# Side-chain swaps in an antibody Fv against a ClpX-type ZB domain

The target is a ClpX-type ZB domain-containing protein from *Botrimarina mediterranea*; the sequence shown may be just one domain of it.

Target: MAKPDPEDGRWNFAPDDLGGLIFRFSRYFRPKIGPYRPASWDHDHCECCWKKIMEEGGDAESGWVTQLHDEDRWICGECFTDFREALDWRIEATKGH

Starting Fv: VH: QVQLLESGAVLARPGTSVKISCKASGFTFTSYYMHWVKQRPGQGLEWIGGNNLRIGNTMYDPKFQGRVTITADTSTSTVFMELSSLRSEDTAVYYCARDGKPYIDYWGQGTLVTVSS VL: DIQMTQSPSSLSASVGDRVTITCKASQDIINLLSWYQQKPEKAPKSLIYYANKLQDGVPSRFSGSGSGTDYTLTISSLQPEDFATYYCLQDLYAPYTFGGGTKVEIK

A model of the two together, with the target as the first chain:
Amino acid sequence: MAKPDPEDGRWNFAPDDLGGLIFRFSRYFRPKIGPYRPASWDHDHCECCWKKIMEEGGDAESGWVTQLHDEDRWICGECFTDFREALDWRIEATKGH
Amino acid sequence: QVQLLESGAVLARPGTSVKISCKASGFTFTSYYMHWVKQRPGQGLEWIGGNNLRIGNTMYDPKFQGRVTITADTSTSTVFMELSSLRSEDTAVYYCARDGKPYIDYWGQGTLVTVSS
Amino acid sequence: DIQMTQSPSSLSASVGDRVTITCKASQDIINLLSWYQQKPEKAPKSLIYYANKLQDGVPSRFSGSGSGTDYTLTISSLQPEDFATYYCLQDLYAPYTFGGGTKVEIK
């Protein structure tokens, strides 16, 4: 997988604190605040490019999500593919290797 | 009931910095993104950047990268935008705007920044 | 960056006229387009989100349509309070970009 061009503007924003974490591809779900998921938070943005990730958004309704310090962190499909090797964003291994 | 109250107008000299504020009320502050938008006199709207108020991450338009800093204070429900190395083309009204449901839906009243020698 | 080309830049219309304003995106923005109304010396006001959904409290004479790269705001019967500048906004990818605006004047 080719890494993004060093001059790609997304390098300024791609999070550097998610290395080693396990991501899963998921339909968007609202963040949990206490025991509830409040209706007032109905979307997020990819941390790299701010592509909207939202409930019932068609092609914008899914992304890669992980959790850090009990907060959901979202990356869109394109940015996950582009940055995951450089920033060590992982997916769950299905078998030992 | 949603209210975004921005700080007062600023007169600044070229080469200095300005920091303006946007105090939110009427909603759960950390459940939204906040954006800043520039409008030069008689001109259109220009997005500057934004802040995820839940986790603190920011995004900027490359045109402002390096000169703008967006921060937030969750204890006072206030977002700040600092613009440095001011020049005459920075004379504008600066709006804060809330991002929810799932678009920018409420705007502050605007802060006029005037840069003059 | 996604460029938004809004047209016309200005128009004159009479009360009761049907007014149509268009925005064209430089790439598919998958309906992530909003419309705003701004009156002189005032902050913008939200009208339409997700291309065609009416914001609460906005009169039903306002409607949005389009998909892909081509989007339209329609005012079915122009009222005196509709004199304003209208902007579209794409919020698919940063930097978020507005159209250049359309000033609607009574004539």

Numbering is sequential along each chain. Binder residues carry VH or VL, and unprefixed residues belong to the target.

The site centers on strand residues H43 to H45 and W50 to K52, with neighboring loops. Initially, VH Y33, VH H35 and VL Y96 pack against W50, VH R54 forms salt bridges with D44 and E71, and VL D91 pairs with K52.

All structures and outcomes here are computed predictions, untested by experiment. Each trial makes a swap in the parent, the best design so far.

## Trial 1: VH S31P

The VH S31P variant's predicted affinity for the target increases. In CDR-H1, serine packs against W41; proline keeps that contact and adds Y36. Its ring may suit these aromatic neighbors while stiffening the loop. This variant becomes the parent.

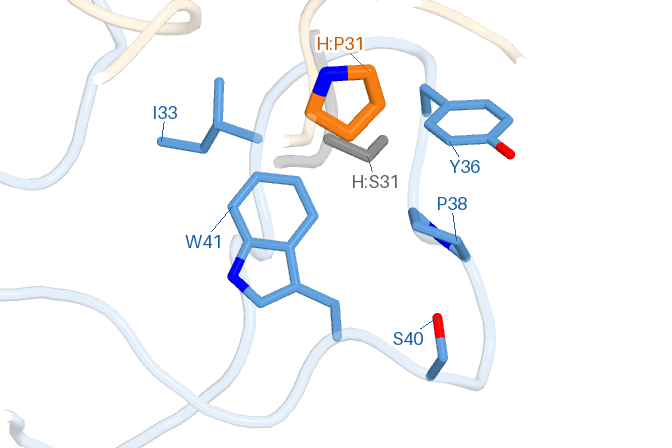
VH S31P near Y36 and W41, with the old side chain gray, the new one orange and target residues blue. These views use one predicted model apiece and draw its polar contacts as dashes; some don't hold up in repeat predictions, and the text doesn't count them.

## Trial 2: VL Y93N

Incorporating VL Y93N is expected to reduce affinity. The CDR-L3 tyrosine rests against K51, whereas asparagine finds no lasting contact. An aromatic face probably suits lysine's long hydrocarbon stem better than a small amide does. The parent stands.

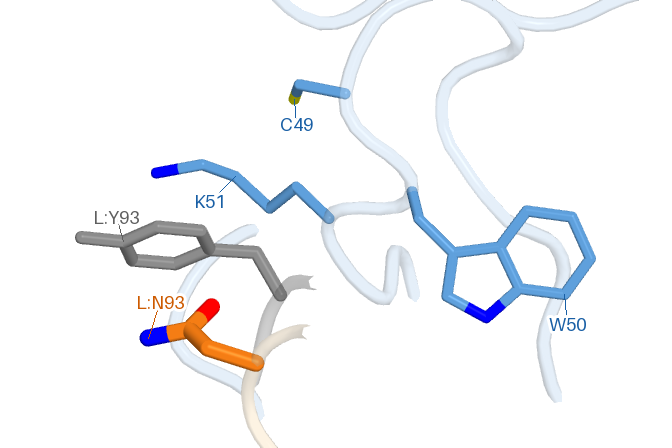
VL Y93N with C49, W50 and K51.

## Trial 3: VL L92V

The predicted outcome of VL L92V for target engagement is a loss. This CDR-L3 leucine packs against K51, and its backbone hydrogen-bonds to that of K52. Valine only grazes them, perhaps because it is shorter and branches closer to the backbone. Leucine stays.

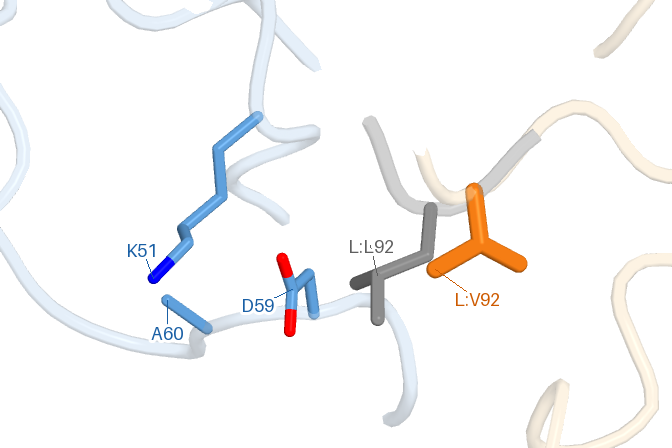
VL L92V with K51, D59 and A60.

## Trial 4: VH G100P

The VH G100P variant's modelled affinity falls sharply. The CDR-H3 glycine makes a backbone hydrogen bond to S40, but with proline the complex cannot be placed reliably. Proline lacks an amide hydrogen and restricts backbone angles, either of which could disturb this loop. The swap is dropped.

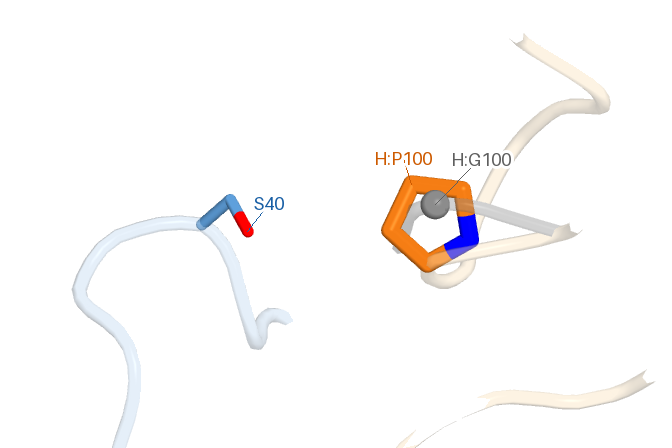
VH G100P near S40, with the variant laid onto the parent's pose.

## Trial 5: VH G50S

Incorporating VH G50S is predicted to lower affinity. At the base of CDR-H2, glycine hardly reaches W50, while serine packs against it. However, VH H35 and VH W47 lose their hold on that tryptophan, suggesting that even a small addition disturbs its seating. Glycine is retained.

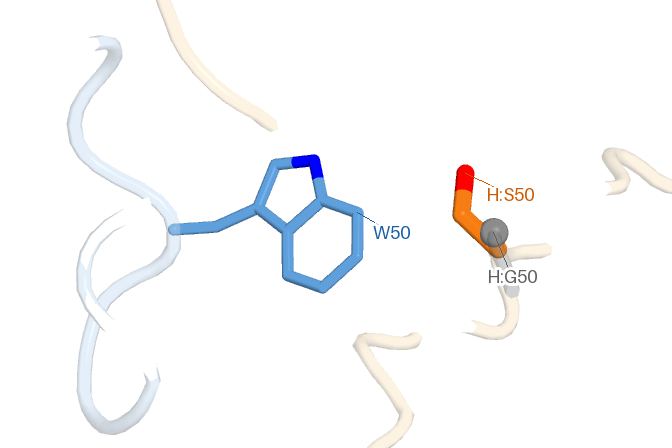
VH G50S beside the target's W50.

## Trial 6: VL Y50N

For VL Y50N, the computed outcome is essentially no change in binding. The CDR-L2 tyrosine hydrogen-bonds to D42 and packs against M54; asparagine merely brushes D42 and K52. The lost contacts may contribute little, or shifts around VH P31 may offset them. The parent stands.

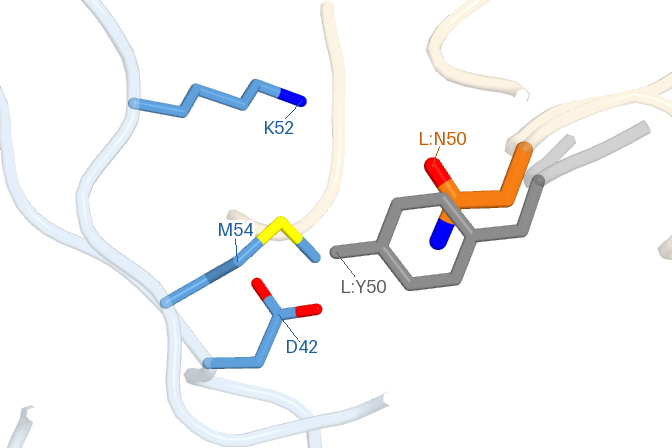
VL Y50N with D42, K52 and M54.

## Trial 7: VH Y33K

The VH Y33K variant's predicted affinity drops steeply. This CDR-H1 tyrosine hydrogen-bonds to D44 and the H45 backbone while packing against H45 and W50. Lysine yields no dependable binding pose. Although its charge could complement D44, it probably cannot replace the ring's fit. Tyrosine stays.

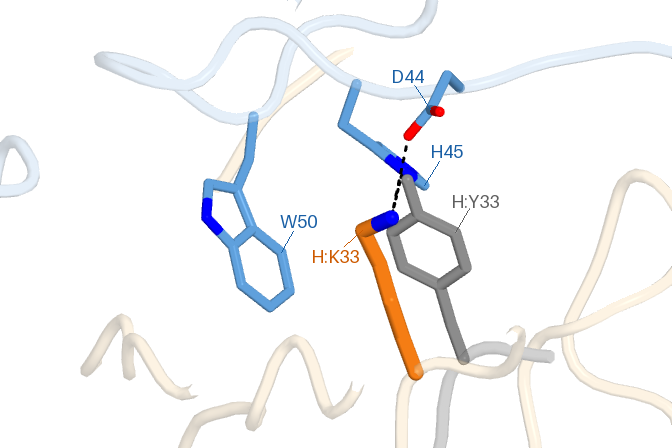
VH Y33K with D44, H45 and W50.

## Trial 8: VH D99E

Incorporating VH D99E is expected to boost affinity. In the parent's CDR-H3, aspartate hydrogen-bonds to H43. Glutamate bonds to both H43 and H45 and also packs against H43. The extra methylene apparently lets the same charge reach both histidines more comfortably. The swap is carried forward.

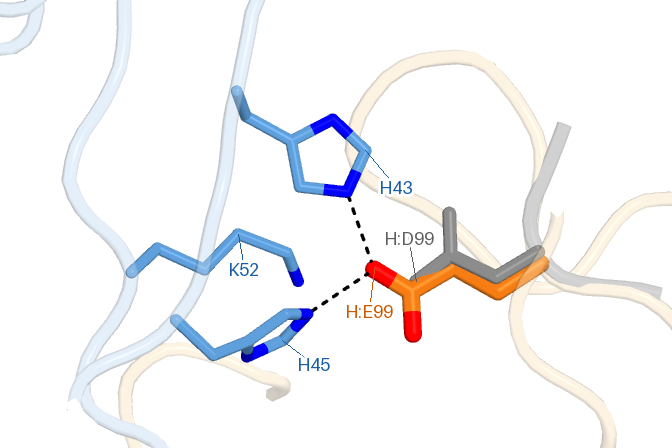
VH D99E with H43, H45 and K52.

## Trial 9: VH G100N

The modelled outcome of VH G100N is weaker engagement. Glycine now lies lightly against W41 and H43, and asparagine only skims H43, so local contacts explain little. Together with the proline result, this suggests that CDR-H3 needs glycine's conformational freedom. The parent is unchanged.

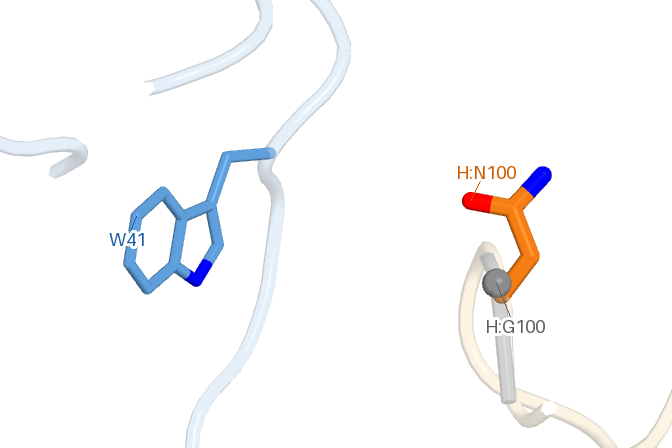
VH G100N near W41.

## Trial 10: VH P31N

The VH P31N variant's computed affinity decreases greatly. Proline packs against R37 in this parent. Asparagine does too, adding packing against P38 and W41 and hydrogen bonds to R37 and the Y36 backbone. These richer contacts do not explain the loss; proline's rigidity may matter more. Proline stays.

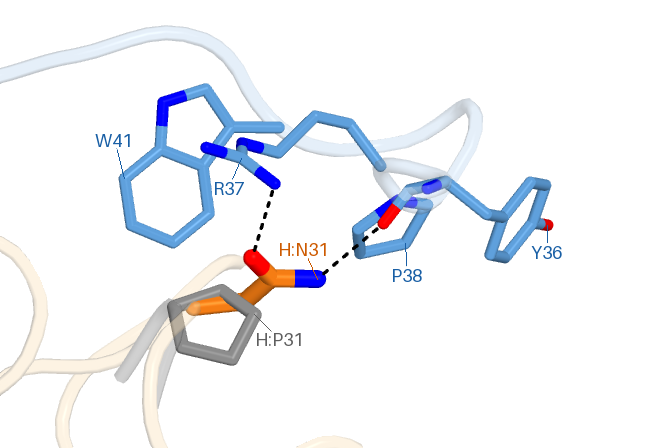
VH P31N with Y36, R37, P38 and W41.

## Trial 11: VH K101G

Incorporating VH K101G is predicted to raise affinity. The CDR-H3 lysine makes only glancing contact with S40, D42 and H43. Glycine forms a backbone hydrogen bond to H43, and VH E99 gains packing against H45. Removing the long side chain plausibly lets the loop settle against the histidines. This variant becomes the parent.

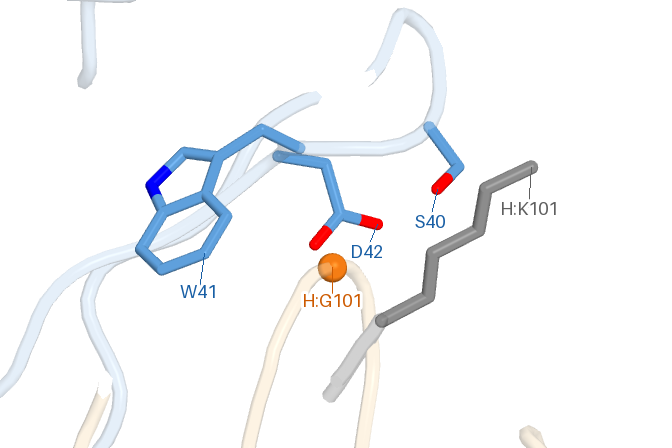
VH K101G with S40, W41 and D42.

## Trial 12: VH I55S

The expected outcome of VH I55S is a loss of binding strength. In CDR-H2, isoleucine packs against E47, E71 and R73, whereas serine scarcely reaches E47 and R73. These charged residues have hydrocarbon stems, which likely favor a nonpolar partner. Isoleucine is kept.

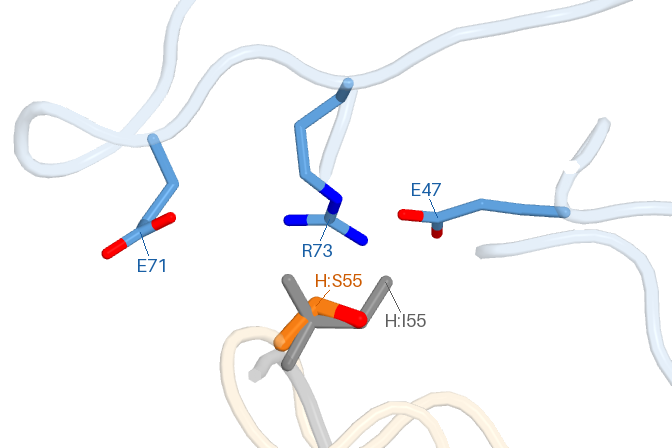
VH I55S with E47, E71 and R73.

## Trial 13: VL L32R

The VL L32R variant's predicted affinity falls markedly. The CDR-L1 leucine packs against K52 and M54. Arginine holds no stable contact, and VL Y50 also loses M54. A long, positive side chain probably fits poorly beside this methionine and lysine. The parent stands.

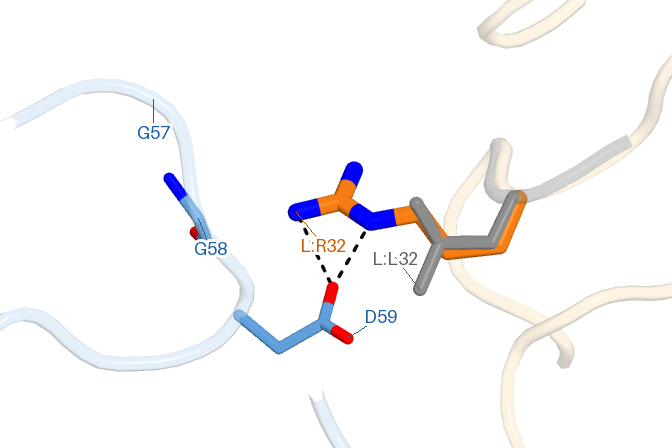
VL L32R near G57, G58 and D59, with the parent laid onto the variant's pose.

## Trial 14: VH P31S

Incorporating VH P31S, a reversion, is expected to weaken binding. Proline now packs against P35, R37 and W41. Serine keeps only R37 among these, though it hydrogen-bonds to R37 and the Y36 backbone. As with asparagine, new polar bonds seem a poor exchange for the rigid ring. Proline remains.

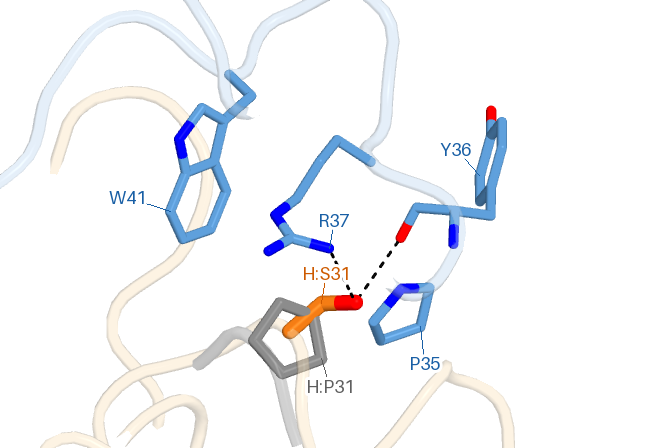
VH P31S with P35, Y36, R37 and W41.

## Trial 15: VH I55Q

The computed outcome of VH I55Q for engagement is a large loss. Glutamine keeps isoleucine's packing against R73 but gives up E47 and E71, and neighboring VH R54 loses its hydrogen bond to the D72 backbone. With serine also unfavorable, nonpolar shape seems more important here than length. The swap is dropped.

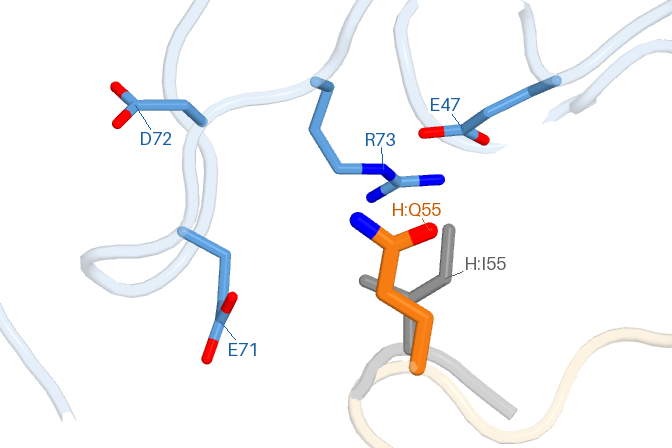
VH I55Q with E47, E71, D72 and R73.

## The resulting design

The best design is VH S31P + VH D99E + VH K101G. It is predicted to bind far better than the starting Fv, with a confidently modelled interface.

Final Fv: VH: QVQLLESGAVLARPGTSVKISCKASGFTFTPYYMHWVKQRPGQGLEWIGGNNLRIGNTMYDPKFQGRVTITADTSTSTVFMELSSLRSEDTAVYYCAREGGPYIDYWGQGTLVTVSS VL: DIQMTQSPSSLSASVGDRVTITCKASQDIINLLSWYQQKPEKAPKSLIYYANKLQDGVPSRFSGSGSGTDYTLTISSLQPEDFATYYCLQDLYAPYTFGGGTKVEIK

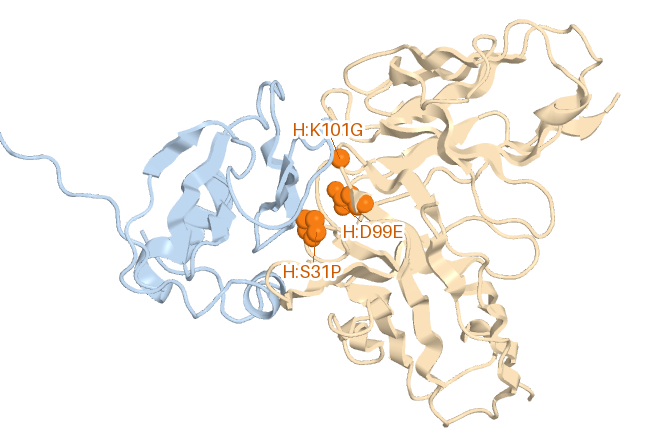
The final complex, with the target pale blue, the binder pale orange and side chains that differ from the start as orange spheres.

## What this target wants from a binder

At the center, the predictions favor aromatic VH Y33 against H45 and W50, glutamate at VH 99 reaching H43 and H45, and glycine at VH 50, VH 100 and VH 101. Around it, they favor proline at VH 31 beside P35, R37 and W41, and isoleucine at VH 55 against E47, E71 and R73.

Along K51, K52 and M54, they favor leucine at VL 32 and VL 92 and an aromatic ring at VL 93, while VL 50 tolerates asparagine. The salt bridges from VH R54 and VL D91 and the packing of VL Y96 appear in both the starting and final models, but no swap tests them.

The predictions argue against positive charge at VH 33 or VL 32, polar replacements at VH 31 or VH 55, shorter side chains at VL 92 or VL 93, and added bulk at the favored glycines, even when a swap creates new contacts.